Mutating a nanobody against a Rhodococcus DUF5655 protein

An arginine near the C-terminus of the target, a DUF5655 domain-containing protein from Rhodococcus, met two loops of the starting nanobody at once. All structures and binding effects described here were computed rather than measured, and may be mistaken.

Target: MSAAIDEYLAGKDPDATERLLQFRDLVLACGEVDERVHRTEIAWARARVFAAAFIYSSRLEIALDLRRRVHHPQLREAFPTTKTVITHRLTITSGDQLDDTLAALLAEAYDTVGPGTRTR

Starting nanobody: QVQLQESGGGLVQAGDSLRLSCTTSGSTFIIDENGWFRQAPGEEREFGASIDSDGKIDYADSVKGRFTISRDNAKNTVYLQMNSLKAEDTAVYYCAALITILNEDGFERQYWGQGTQVTVSS

Folding the sequences together gives this model.
Amino acid sequence: MSAAIDEYLAGKDPDATERLLQFRDLVLACGEVDERVHRTEIAWARARVFAAAFIYSSRLEIALDLRRRVHHPQLREAFPTTKTVITHRLTITSGDQLDDTLAALLAEAYDTVGPGTRTR
Amino acid sequence: QVQLQESGGGLVQAGDSLRLSCTTSGSTFIIDENGWFRQAPGEEREFGASIDSDGKIDYADSVKGRFTISRDNAKNTVYLQMNSLKAEDTAVYYCAALITILNEDGFERQYWGQGTQVTVSS
């Protein structure tokens, strides 16, 4: 685990930290990805950011970008960020919410948004 | 390290025009796409207009023919000229940009302004 992610996690809620590390494992399982730790969030990108997460209090908040609008029980909001990309924000409060359905959506984000706009 | 700042909102009468501006500042960057989005009270944010790095422009059907997006690359400023305003255009208008920051890892990321209120009274 990098020094940057350790610094982000310092002082954070233990349960939310566990959820973030579980989510991170799902993102890293998609393939080659760049992880960037900012003061207020962690973002994952190929050529373009396709997923992000942050801890607020005891909750894990995640974002994933798709080229379509999807439904999900944990969905808090969805909105377009470009003409073709929809950001989906989900609130995660337990490990069973980090499931195969979410992993499939992350893989879709990785494949369809992660490549960005400048190639192909 | 990158900030978008909208200006030009306000209260106007139906049929009036307004011009919104959005300036991008901060680190060395490339703007891959600029866009204007809006959110009316009680509704989800929706796409309004976009202009990409090649100059390709797209509009939502609800604003075609009335709104014009344009860009001044020298000033890193994007504009939204809003003509023939209707009460239905009342919303907070958000500037957005897909940006690559050159002094970082060079990946594309979406940035948002804080929004500017446009209110159209009948």
């Amino acid at each position: 685990m990098s020094a940057a992610i350790d610094e982000y996690l310092a002082g954070k809620d233990p349960d939310a930290t566990e959820r973030l590390l579980q989510f991170r494992d799902l993102v890293l399982a998609c393939g080659e990805v760049d992880e960037r730790v900012h003061r207020t969030e962690i973002a994952w990108a190929r050529a373009r950011v396709f997923a992000a997460a942050f801890i607020y209090s005891s909750r894990l908040e995640i974002a994933l970008d798709l080229r379509r609008r999807v439904h999900h029980p944990q969905l808090r909001e969805a909105f377009p960020t470009t003409k073709t990309v929809i950001t989906h924000r989900l609130t995660i409060t337990s490990g069973d919410q980090l499931d195969d359905t979410l992993a499939a959506l992350l893989a879709e984000a990785y494949d369809t948004v992660g490549p960005g706009t400048r190639t192909r | 390290q990158v900030q978008l700042q909208e200006s030009g909102g306000g209260l106007v009468q139906a049929g009036d025009s307004l011009r919104l501006s959005c300036t991008t500042s901060g680190s060395t960057f490339i703007i891959d796409e600029n866009g204007w989005f809006r959110q009316a009270p009680g509704e989800e944010r929706e796409f309004g207009a976009s202009i990409d790095s090649d100059g390709k422009i797209d509009y939502a059907d609800s604003v075609k023919g009335r709104f014009t997006i344009s860009r001044d690359n020298a000033k890193n400023t994007v504009y939204l000229q809003m003509n023939s305003l209707k009460a239905e255009d009342t919303a907070v208008y958000y500037c957005a940009a897909l940006i690559t920051i050159l002094n970082e890892d060079g990946f594309e990321r979406q940035y948002w302004g804080q929004g500017t209120q446009v209110t159209v009274s009948s």

That arginine was R118. Numbering runs sequentially along each chain, not by an antibody scheme.

The first candidate was E108Q, in CDR3. The binder's glutamate paired its backbone with target A47 and V49, lay against R48 and G116, hydrogen-bonded to T117 and formed a salt bridge with R118. With E108Q, the predicted hold on the target tightened, making this the baseline, the design on which further mutations were built. Glutamine kept the backbone pairing, the R48 contact and the T117 hydrogen bonds. The lost salt bridge was apparently dispensable, though the contacts did not explain the gain.

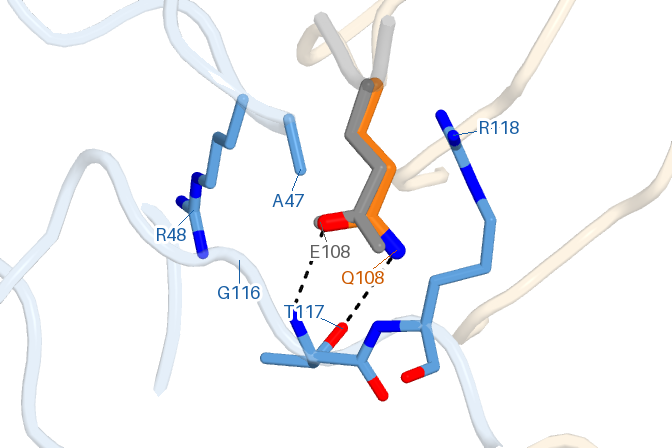
E108Q, with the old side chain gray, the new one orange and target A47, R48, T117 and R118 blue. Throughout, dashed lines are the polar contacts of just the one model drawn; the description keeps to bonds found in a majority of the models.

L98S and F107Y came together in CDR3, where L98 had rested against target R48 and T117, and F107 against R36, A45 and V49. In silico, affinity declined relative to the baseline, and both mutations were dropped. Serine hydrogen-bonded to target R48 and tyrosine to H38, but the binder's Q108 traded its T117 bonds for one to R48, and its T100 lost a bond to R118. That rearrangement may have been costly, although neither mutation was tested alone.

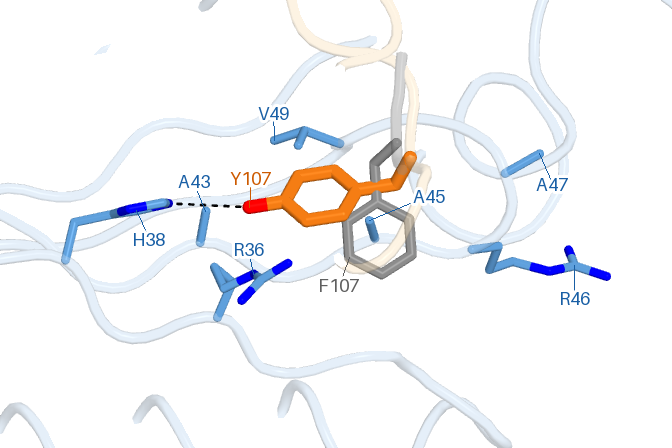
F107Y among target R36, H38, A45 and V49.

Another candidate combined F107I with R109E. Beside the phenylalanine's contacts with target R36, A45 and V49, the binder's R109 had touched V49, hydrogen-bonded to H38 and formed a salt bridge with E41. This variant was predicted to bind more tightly than the baseline and replaced it. Isoleucine lay against target D34, R36 and A45, while glutamate kept V49 but sat near the like-charged E41. A better fit at 107 might have outweighed that repulsion, but the two effects could not be separated.

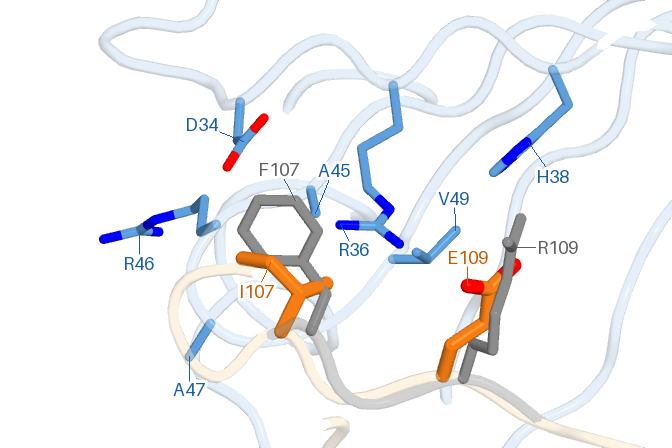
F107I and R109E with target D34, R36, H38, A45 and V49.

In CDR2, S50E replaced a serine that only grazed target K83. The modelled hold was essentially unchanged, so serine stayed. Glutamate reached K83 and hydrogen-bonded to its backbone, while the binder's E33 lost contact with target T82, perhaps cancelling the benefit.

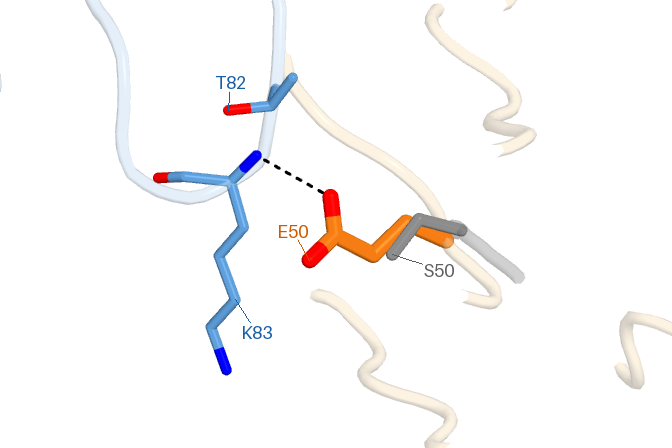
S50E beside target T82 and K83.

E104H altered a CDR3 glutamate that formed a salt bridge with target R36. Computed affinity was on par with the baseline, which was retained. Histidine bonded to R36 through its backbone, suggesting that the charge pair had contributed little.

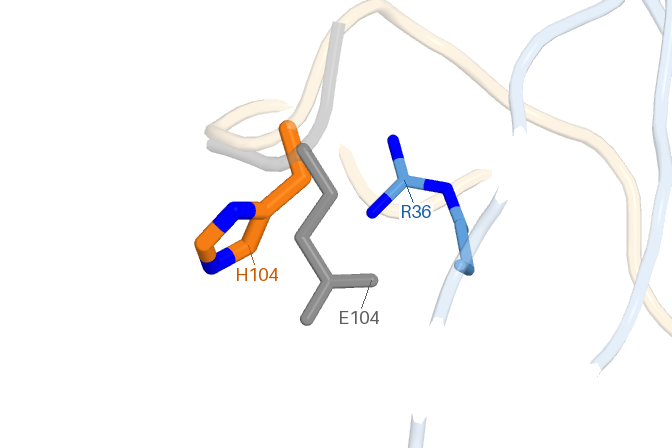
E104H beside target R36.

E104Y and Q108Y changed that same partner of R36 along with the glutamine that engaged target A47, R48, V49 and T117. The variant was predicted to bind far less tightly and was discarded. It had no reliable pose from which to read contacts. Since position 104 tolerated a histidine, a bulky ring at the closely surrounded position 108 seemed the likelier cause, though this pair could not establish it.

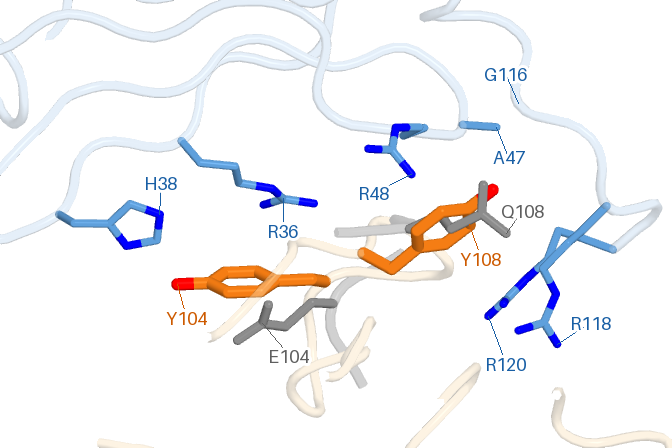
Q108Y and E104Y with target R36, A47, R48 and R118.

E109L replaced the binder glutamate that touched target V49 and lay near E41. With leucine, the predicted hold loosened sharply, so glutamate stayed. No dependable binding arrangement emerged, even though the mutation removed a like-charge pairing. Arginine and glutamate had both been accommodated, so the position may need a polar side chain more than a particular charge.

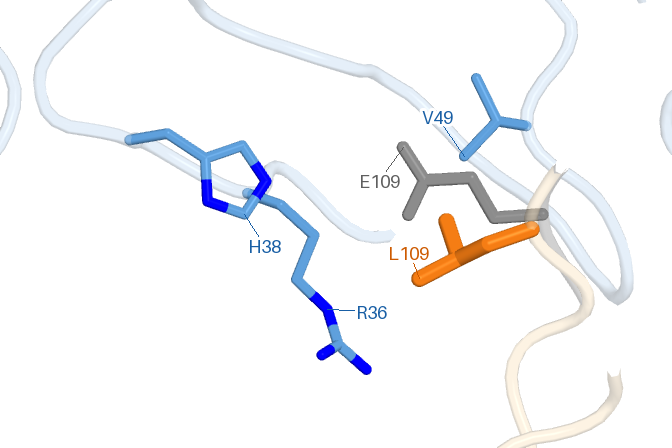
E109L near target R36, H38 and V49.

In CDR1, D32W exchanged an aspartate that lay against target R118 and formed a salt bridge with it. In silico, affinity fell far below the baseline, and the mutation was rejected. The binder could not be placed with confidence. Tryptophan is large and uncharged, so lost charge pairing, crowding or both could have been responsible.

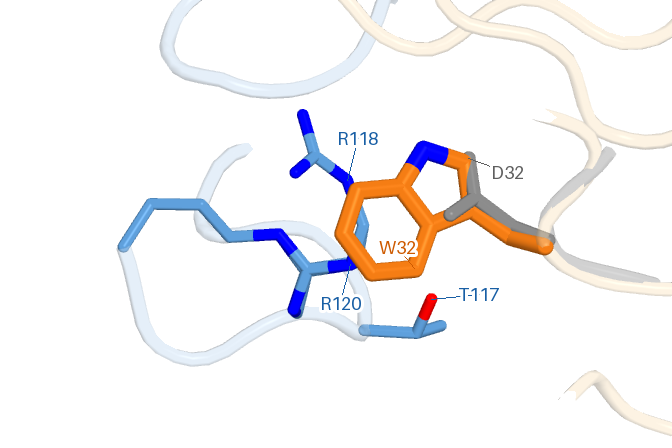
D32W laid onto the earlier design's pose, with target T117, R118 and R120.

Q110H changed a CDR3 glutamine that touched target T81 and hydrogen-bonded to its backbone. This candidate was expected to bind about as tightly as the baseline and was not adopted. Histidine kept the contact without the hydrogen bond, implying that the bond was worth little.

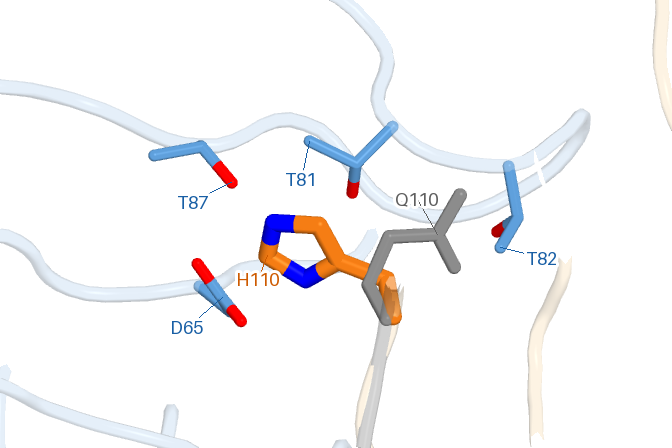
Q110H with target D65, T81, T82 and T87.

Y59I replaced a CDR2 tyrosine that just brushed target K83. The computed hold stayed about the same, and tyrosine was kept. Isoleucine made no lasting contact with the target, consistent with a position at the margin of the interface.

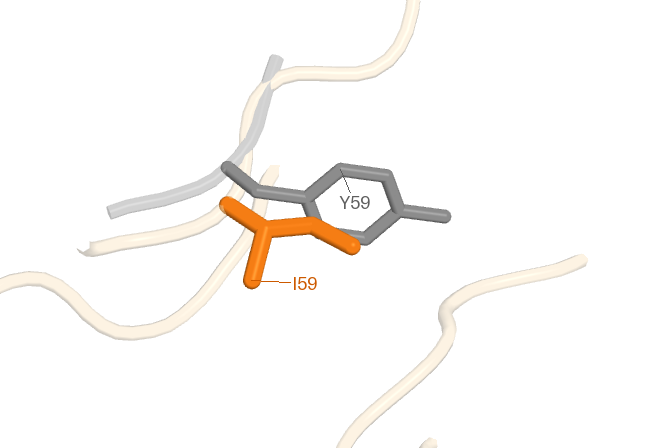
Y59I, with no target residue close enough to draw.

Q110T returned to the glutamine that lay against target T81 and bonded to its backbone. Predicted affinity improved greatly, and this candidate became the baseline. Threonine still touched T81, without the hydrogen bond, and contacts appeared elsewhere: binder R45 with target F79, and binder L98 with target T82. Histidine had shed the same bond to no advantage, so threonine's short, branched side chain probably mattered, perhaps by letting the surfaces settle closer.

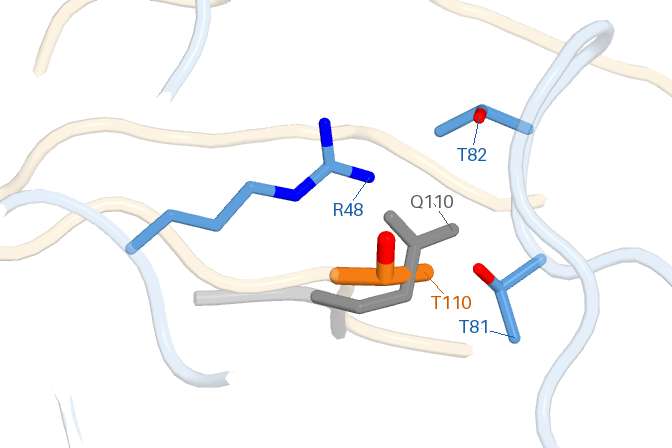
Q110T with target R48, T81 and T82.

E104I replaced a glutamate that, in this baseline, bonded to target R36 through its own backbone. The variant was predicted to bind about as tightly and was set aside. Isoleucine had no stable target contact, while the binder's I107 picked up target R48. The side chain at 104 again seemed to matter little.

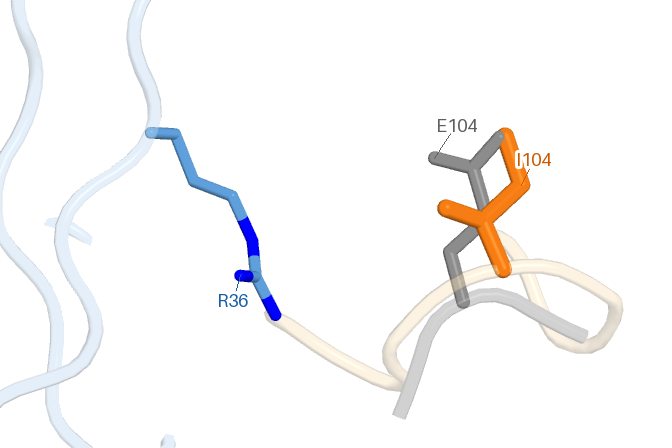
E104I beside target R36.

G106Y put a ring on a CDR3 glycine that scarcely reached target A47. The modelled hold was much the same, so glycine remained. The new residue hydrogen-bonded to target R118 through its backbone, and the ring itself apparently added nothing useful.

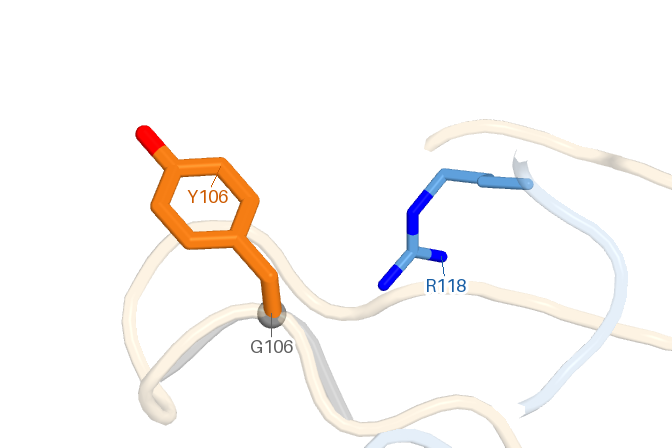
G106Y beside target R118.

Q108M was paired with E109D. The glutamine had engaged target A47, R48 and V49 and hydrogen-bonded to T117, while the glutamate touched V49 near E41. In silico, affinity declined relative to the baseline, and neither mutation was kept. Methionine preserved the backbone pairing and R48 contact but lost the T117 bonds, and aspartate kept V49 without the close approach to E41. Losing glutamine's amide was a plausible cause, though a contribution from the shorter acid could not be excluded.

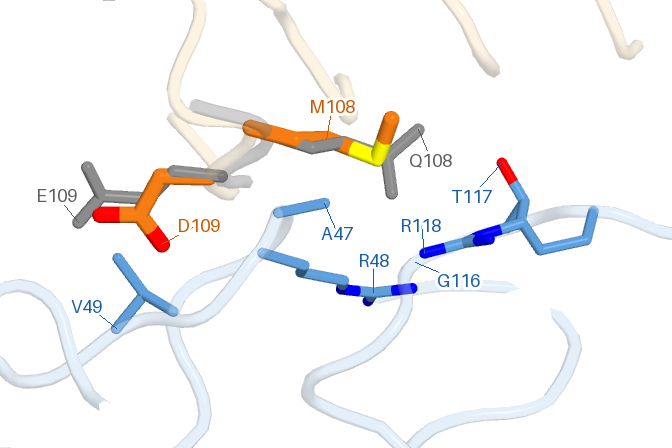
Q108M and E109D with target A47, R48, V49 and T117.

E104Q neutralized the glutamate whose backbone bonded to target R36. Binding was predicted to be about as tight as for the baseline, which stayed in place. Glutamine only skimmed R36, again suggesting that this position did not need its charge.

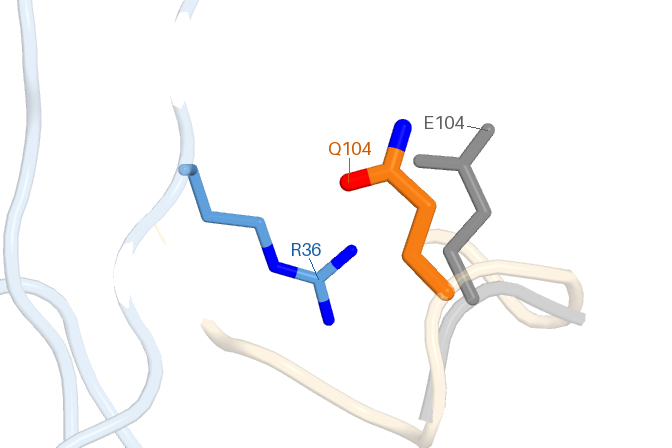
E104Q beside target R36.

The best design overall carried F107I, E108Q, R109E and Q110T, all in CDR3. Its interface was confidently modelled, and its predicted binding was far better than that of the starting nanobody.

Final nanobody: QVQLQESGGGLVQAGDSLRLSCTTSGSTFIIDENGWFRQAPGEEREFGASIDSDGKIDYADSVKGRFTISRDNAKNTVYLQMNSLKAEDTAVYYCAALITILNEDGIQETYWGQGTQVTVSS

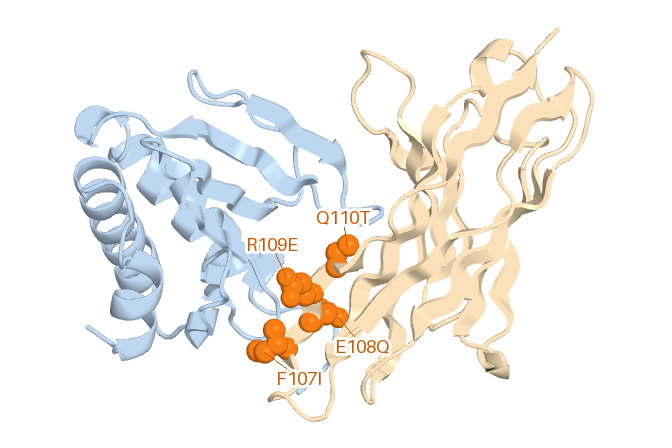
The final complex, with the target pale blue, the binder pale orange and the side chains that differ from the start as orange spheres.

Against this target, the predictions favored an interface built on binder positions 107 to 110. Position 108 did best with glutamine, whose backbone paired with target A47 and V49 and whose neutral amide could bond to T117. Position 110 favored a compact threonine against target T81. Isoleucine at 107, against target R36 and A45, and glutamate at 109, against V49, were favored as a pair. Around this core, binder D32 and D58 supplied acids for target R118 and K83 respectively, L98 lay against target R48 and T82, and the framework aromatics F37, F47 and W112 covered the target stretch from F79 to K83.

Single mutations at binder positions 50, 59, 104 and 106 made little predicted difference. The predictions argued against tryptophan at 32 and leucine at 109 and, less directly because they came in pairs, against tyrosine or methionine at 108 and serine at 98 with tyrosine at 107.